Mutating a minibinder against a bleomycin resistance protein

The target was the bleomycin resistance protein from Spongiactinospora.

Target sequence: MRTIYALARSEDPEATVDWLVNVIGFSAHSVAKGEDGRVSHAELVLGDEMIMIGQGRPGGPGIYIAIDDPDAHHDRVAAAGTKITQKPADQPYGSREYACKDPGGNDWYFGTYRP

Starting binder: DDDDVEVEIAVYDSDDGLVRILITATNPNGQRFILIAQGPAEDEAELRERARDYVREIRELLR

Predicted complex (target, then binder):
């Protein structure tokens, strides 16, 4: 079966993975380490969703995750020290969403829009 | 054979002179992924091209 997963390239995949697990609530499905013993690639799950984290310069689009309460989610994520790049706001496509940046330089969007 | 994944790109204006581009990819089992690119409105054509490049990269990784 062929599937497509979102991929985020991180300058520090270990920090990105730690943030996704400890702040956002993903679970690690598989983790690979480079020669320095630090994470270089990971596959993480949240419910039925899977994302991949790889080594590299971030530069792709931000990853969007649908959630029920972006204001509360934002407050918890900001309290953990995450850089907030957009406060919770209503978007023209019907989403209440906010944006933040992970320790590896990727943009993340959390909102109510479900296509 | 690149018709197994559907990709839709929609562009939205923002209040601060930015555009936001929603990239929706739908895999064959109906699961959807949304990616967002944002930048100055004057760069819309470049942002659209980068979005297409990202989707192409993901498709290449899955061969």
């Amino acid at each position: 079966m062929r599937t497509i997963y979102a991929l985020a390239r991180s300058e520090d995949p270990e920090a990105t993975v730690d943030w996704l697990v400890n702040v956002i609530g993903f679970s690690a499905h598989s983790v690979a380490k480079g020669e320095d013993g630090r994470v270089s690639h990971a596959e993480l799950v949240l419910g039925d969703e899977m994302i991949m984290i790889g080594q590299g310069r971030p530069g792709g689009p931000g990853i969007y995750i649908a959630i029920d309460d972006p204001d509360a989610h934002h407050d918890r994520v900001a309290a953990a020290g995450t850089k907030i790049t957009q406060k919770p706001a209503d978007q023209p496509y019907g989403s209440r969403e906010y944006a933040c940046k992970d320790p590896g330089g990727n943009d993340w969007y959390f909102g109510t829009y479900r296509p | 054979d690149d018709d197994d994944v559907e990709v839709e790109i929609a562009v939205y204006d923002s209040d601060d002179g930015l555009v936001r581009i929603l990239i929706t990819a739908t895999n064959p089992n109906g699961q959807r992924f949304i990616l967002i690119a944002q930048g100055p409105a004057e760069d819309e054509a470049e942002l659209r091209e980068r979005a297409r490049d990202y989707v192409r990269e993901i498709r290449e990784l899955l061969r």

All structures and binding outcomes here were predicted by computer, not measured.

Design 1. The predicted effect of R32E and E57A on binding, judged against the starting template, was a reduction. Binder Arg32, on strand 3, had rested against target Pro115 and hydrogen-bonded to its backbone, while Glu57, on the binder's helix, had formed a salt bridge with target Arg9. Neither replacement could supply the same polar interaction, which may explain the loss, but the variant could not be placed reliably.

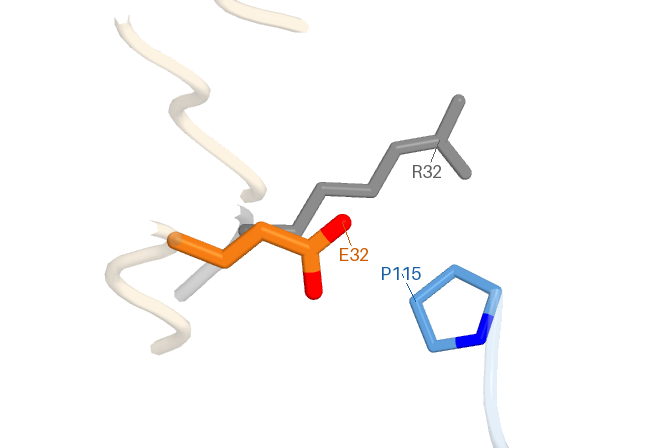
R32E overlaid on the template near target Pro115, with the old side chain gray, the new one orange and the target blue. Here and below, any dashes link polar atoms that lie close in one sampled model; the discussion ignores those that don't recur across predictions.

Design 2. With Q31Y and I36E, both on strand 3, the modelled affinity fell. Binder Gln31 had only grazed target Asp48, but Ile36 had paired its backbone with target Gly62 and laid its side chain against Tyr64 and Tyr109. No dependable complex emerged, although burying a carboxylate against those target rings seemed the likelier problem.

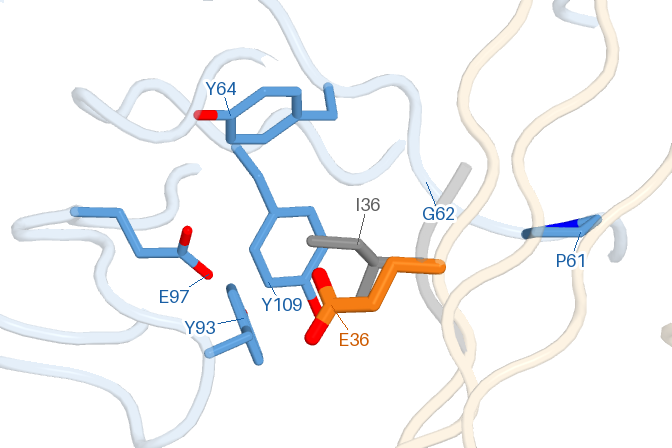
I36E overlaid on the template among target Gly62, Tyr64 and Tyr109.

Design 3. For V5S and L35I, the calculation gave weaker binding. Val5, in the binder's N-terminal loop, had touched target Ile4, and Leu35, on strand 3, had fitted against target Pro61 and Ile63. Serine offers less nonpolar surface and isoleucine branches closer to the backbone, so either could have spoiled the fit. The new geometry remained uncertain.

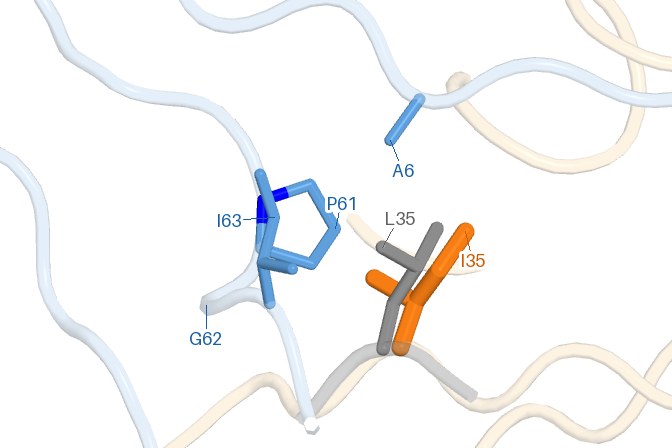
L35I beside target Ala6, Pro61, Gly62 and Ile63.

Design 4. Given R32P and I34M, the variant was expected to surpass the template in binding, and both mutations were kept. Binder Pro32 still met target Pro115, without arginine's hydrogen bond. Met34 preserved the backbone pairing with target Tyr64 and the packing against Tyr64, Tyr113 and Pro115. Elsewhere, binder Ala37 reached target Pro61, while Arg20 lost its salt bridge to target Glu97. Flexible methionine may have fitted better, or proline may have stiffened the strand.

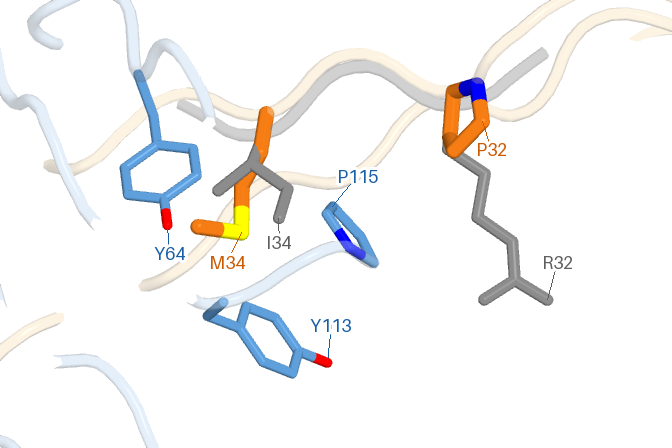
I34M and R32P with target Tyr64, Tyr113 and Pro115.

Design 5. The effect of M34F and R50E on predicted binding was a large reduction. Binder Met34 had nestled among target Tyr64, Tyr113 and Pro115, and Arg50, on the helix, had hydrogen-bonded to the backbone of target Gly59. A rigid ring may have crowded the first site, and glutamate could not donate that bond, but there was no trustworthy structure to check either idea.

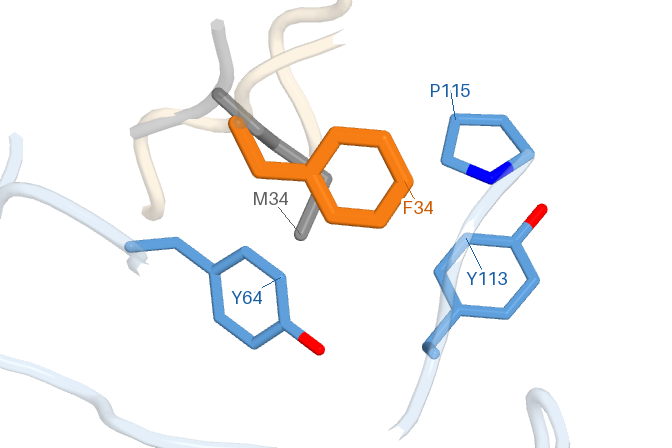
M34F against target Tyr64, Tyr113 and Pro115.

Design 6. With N27D and M34V, the predicted affinity stayed about where it was, so the template stood. On binder strand 2, Asp27 exchanged asparagine's hydrogen bond to the target Ile4 backbone for bonds to Thr3. The shorter Val34 kept its backbone pairing but no longer reached target Tyr113. Binder Leu22 picked up that ring, perhaps in compensation.

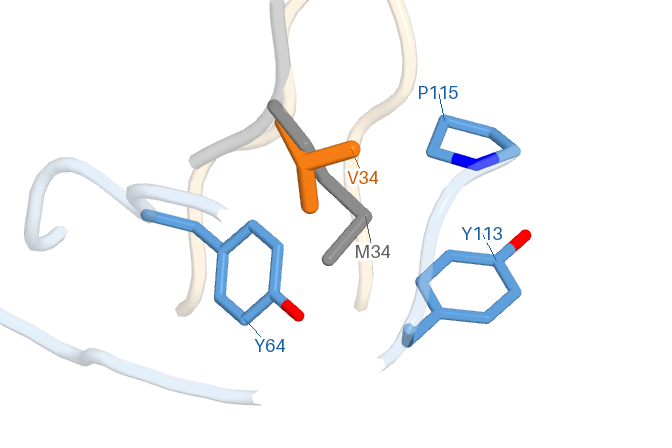
M34V with target Tyr64, Tyr113 and Pro115.

Design 7. For Y12F, D13M and L18Y, tighter binding was computed, and all three entered the template. On binder strand 1, Phe12 lay against target Pro92 and Tyr93 as tyrosine had, and Met13, like aspartate, only brushed Pro92. On strand 2, Leu18 had skimmed target Gln86, whereas Tyr18 found no lasting partner. The mutations removed a hydroxyl and a charge from strand 1, but the contacts did not explain the gain.

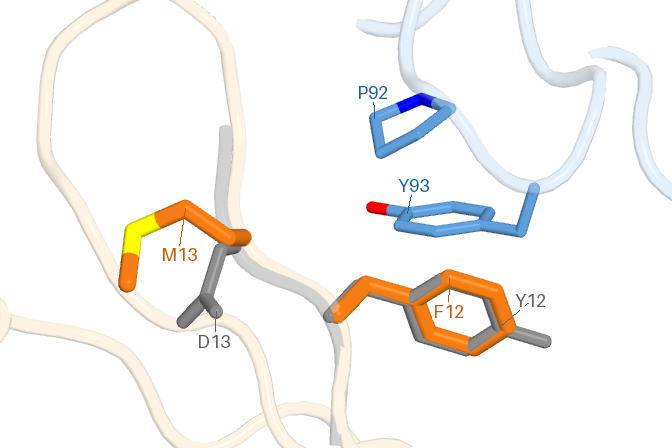
Y12F and D13M beside target Pro92 and Tyr93.

Design 8. Given F12Y and N27D, the variant was expected to fall far short of the template in binding. Binder Phe12 had covered target Pro92 and Tyr93, while Asn27 had sat loosely near target Thr3, Ile4, Asp48 and Glu49. The new complex was poorly defined. Repulsion from those acids was conceivable, but both replacements had been tolerated in earlier backgrounds, so any penalty probably depended on context.

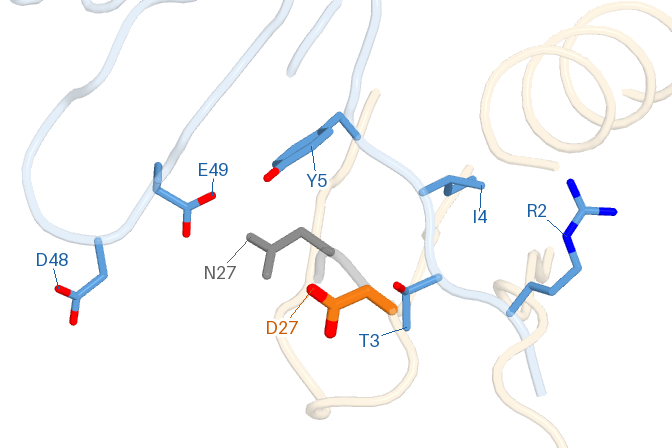
N27D overlaid on the template near target Thr3, Ile4, Asp48 and Glu49.

Design 9. Judged against the template, the computed effect of F12Y, Y54M and L61V was a sharp reduction in binding. Besides restoring the hydroxyl near target Pro92, this altered the binder's helix, where Tyr54 had contacted target Pro61 and hydrogen-bonded to the Leu7 backbone. Binder Leu61 had just reached that leucine. Losing the ring and some helix bulk may have loosened this edge, though the variant's position was unresolved.

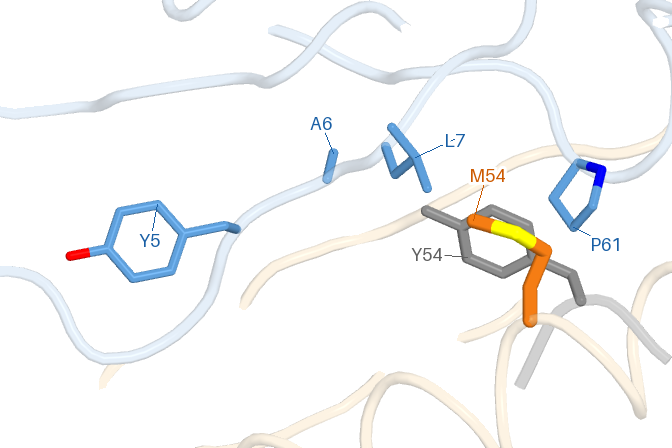
Y54M among target Tyr5, Ala6, Leu7 and Pro61.

Design 10. With D2H, V5F and F12N, the predicted affinity fell steeply. In the binder's loop, Asp2 had lightly touched target Arg2, and Val5 had leaned on target Arg2 and Ile4. No convincing arrangement was found. Phenylalanine may have been too bulky there, or the small, polar Asn12 may have been a poor substitute for a ring over target Pro92 and Tyr93.

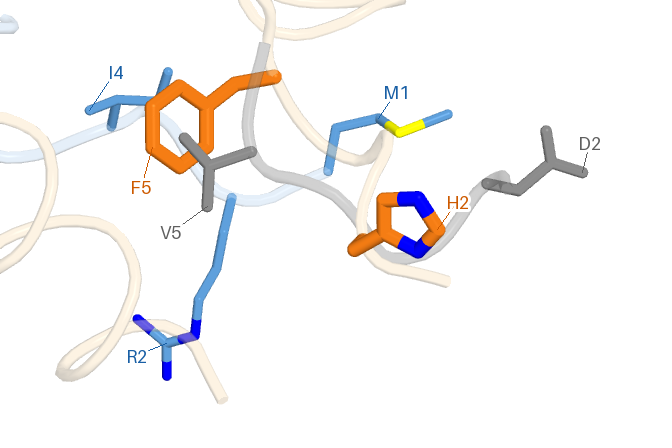
V5F and D2H near target Met1, Arg2 and Ile4.

Design 11. The calculation for L22Y and Q38H gave much weaker binding. Binder Leu22, on strand 2, had abutted target Tyr93, and Gln38, on strand 3, had hydrogen-bonded to target Gln86 while lying against Tyr109. Both mutations introduced rings where space may have been limited, an inference made without a reliable model of the complex.

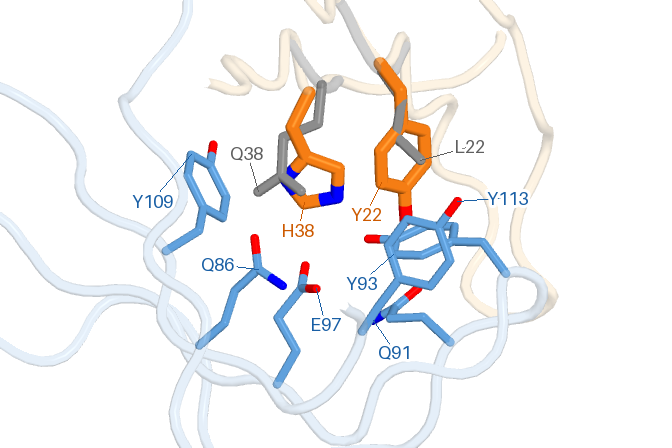
Q38H and L22Y overlaid on the template near target Gln86, Tyr93 and Tyr109.

Design 12. Given A37I and I58L, the variant was expected to bind better than the template, and it became the new one. Binder Ile37 presented a larger hydrophobic side chain to target Pro61, while Leu58, on the helix, made less contact with target Ile4 than isoleucine had. Binder Gln31 gained a hydrogen bond to the target Asp48 backbone, and the helix lost its polar links to target Leu7 and Arg9. Better seating of strand 3 may have outweighed those losses.

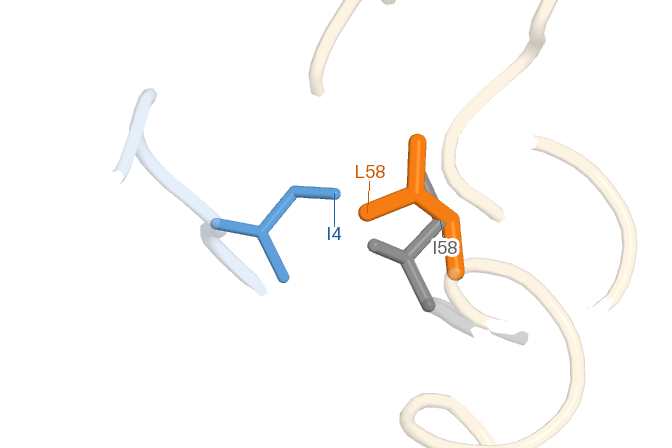
I58L beside target Ile4, with the earlier binder overlaid on the new complex.

Design 13. The modelled effect of N27D and Q31N was a large reduction in binding. Binder Asp27 again switched its hydrogen bonding from target Ile4 to Thr3. The shorter Asn31 left the backbone of target Asp48 for Met1 and Arg2, while binder Phe33 lost target Tyr5 and Gln38 lost its bond to target Gln86. New bonds at the target's presumably mobile N-terminus seemed a poor exchange.

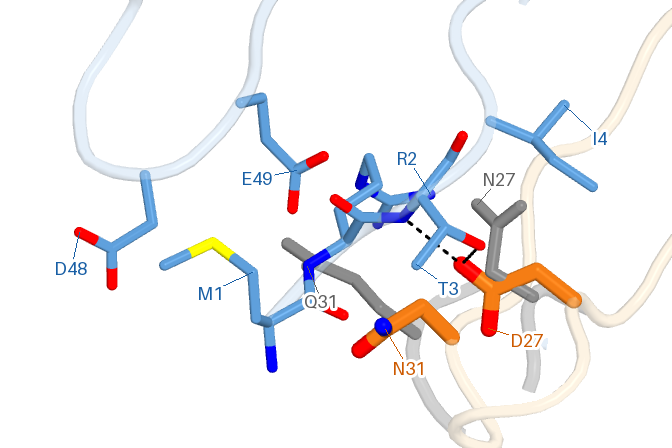
N27D and Q31N with target Met1, Arg2, Thr3, Ile4 and Asp48.

Design 14. With N27D and M34V on this later template, the predicted affinity dropped sharply. As in design 6, binder Asp27 bonded to target Thr3, and Val34 gave up target Tyr113 to binder Leu22. This time the pair also cost the bond from binder Gln31 to target Asp48, gained in design 12, which might explain why a once-neutral change had become harmful.

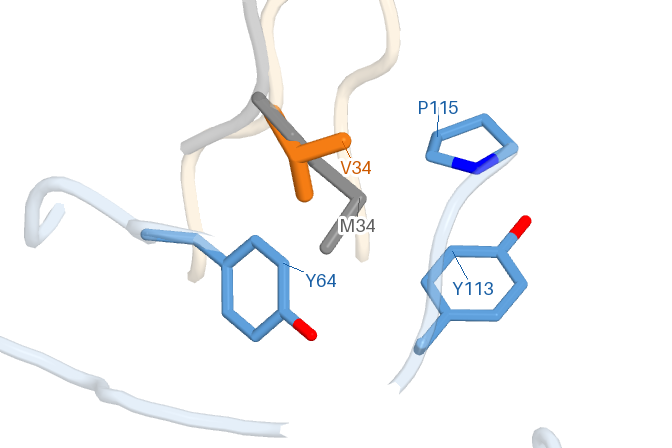
M34V facing target Tyr64, Tyr113 and Pro115.

Design 15. For F12Y, M34V and Q38E, weaker binding was computed. Binder Tyr12 retained target Pro92 and Tyr93, but Val34 again missed target Tyr113, and Glu38 kept its hydrogen bond to target Gln86 while losing that to Tyr109. The bonds from binder Ser14 and Gln31 to target Gln91 and Asp48 also disappeared. Recovering the salt bridge from binder Arg20 to target Glu97 was apparently not enough.

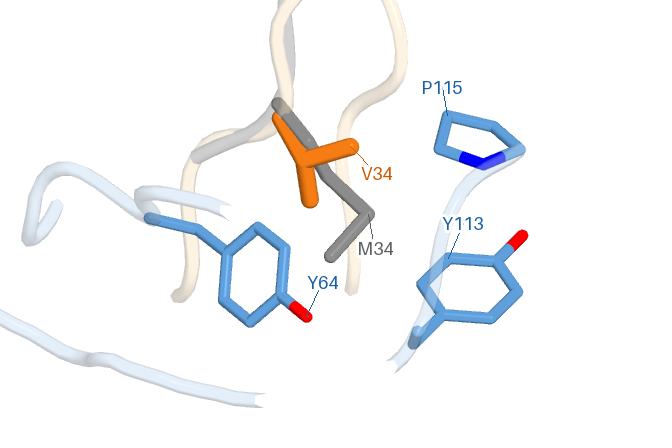
M34V alongside target Tyr64, Tyr113 and Pro115.

Design 16. Given L22K, T24F and P32M, the variant was expected to bind far less well than the template. Binder Leu22 had met target Tyr93, while Pro32 and, marginally, Thr24 had met target Pro115. With no settled structure, the cause could have been a charge at a nonpolar contact, crowding by the new ring, or the loss of proline's rigidity.

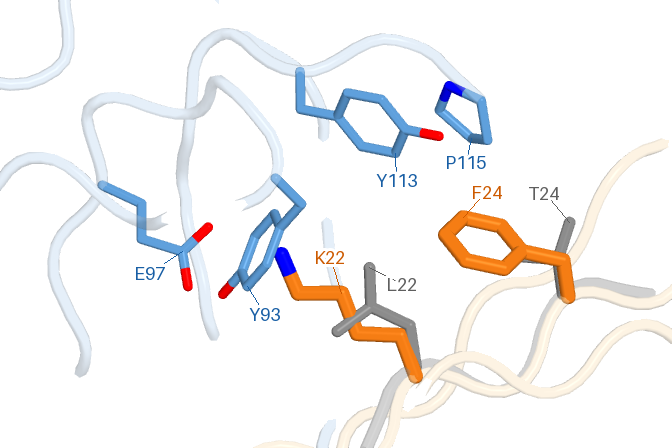
L22K and T24F overlaid on the template near target Tyr93, Glu97, Tyr113 and Pro115.

Design 17. The predicted effect of D3E, N27Q and Y54F on binding was a reduction. In the binder's loop, Glu3 lost aspartate's faint contact with target Arg2, while on the helix Phe54 retained target Pro61. The longer Gln27 no longer hydrogen-bonded to the target Ile4 backbone, and Gln31 let go of target Asp48. This pointed toward position 27, though that mutation was not tested alone.

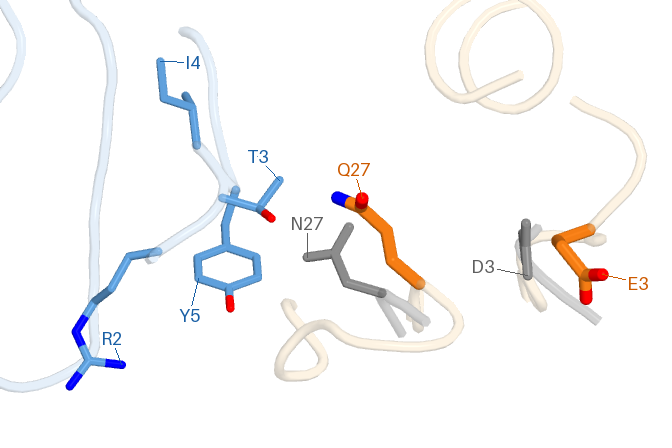
N27Q and D3E near target Arg2, Thr3, Ile4 and Tyr5.

Design 18. With F12N, L35E and Q38N, the computed affinity fell a long way. The binder lost its ring over target Pro92 and Tyr93, gained a charge where Leu35 had met target Pro61 and Ile63, and shortened the amide that had reached target Gln86 and Tyr109. Any of these could have mattered, and the complex was too uncertain to distinguish them.

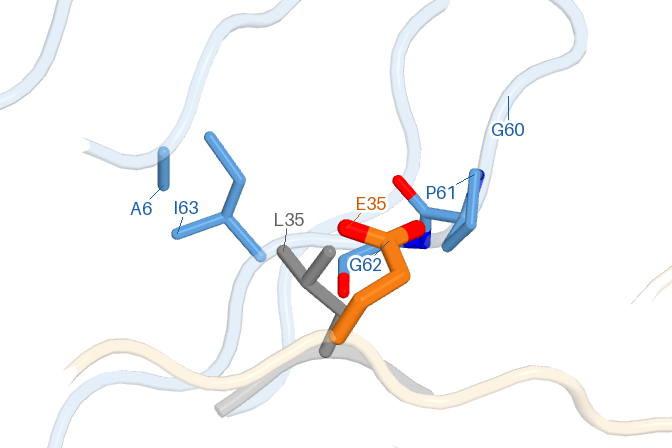
L35E overlaid on the template near target Ala6, Pro61 and Ile63.

The best binder was design 12, which carried Y12F, D13M, L18Y, R32P, I34M, A37I and I58L. It was predicted to bind far better than the start, through a confidently modelled interface.

Final binder: DDDDVEVEIAVFMSDDGYVRILITATNPNGQPFMLIIQGPAEDEAELRERARDYVRELRELLR

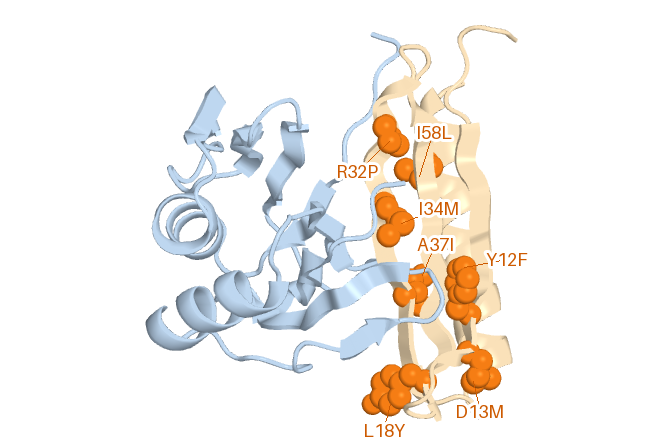
The final complex, with the target pale blue, the binder pale orange and the side chains that differ from the start as orange spheres.

The predictions favored a binder whose strand 3 paired its backbone with target Tyr64 and Gly62 through positions 34 and 36. The preferred side chains there were nonpolar: Pro32 on target Pro115, Phe33 on target Ile4 to Ala6, Met34 reaching target Tyr113, Leu35 and Ile37 around target Pro61, and Ile36 against target Tyr64 and Tyr109. Binder Phe12 and Leu22 covered target Tyr93, Tyr54 rested on target Pro61, and Val5 and Leu62 met target Ile4.

Around this core, the favored polar residues were binder Asn27 and Gln31, bonding to the target backbone at Ile4 and Asp48, and binder Ser14, Arg20 and Gln38, serving the target's Gln86 and Gln91 patch. The predictions went against designs with charges at binder positions 22, 35 or 36, rings at 22 or 34, or asparagine at 12, and replacing the amides at 27, 31 or 38 never accompanied a gain. Since mutations always came in groups, each of these preferences remained an inference.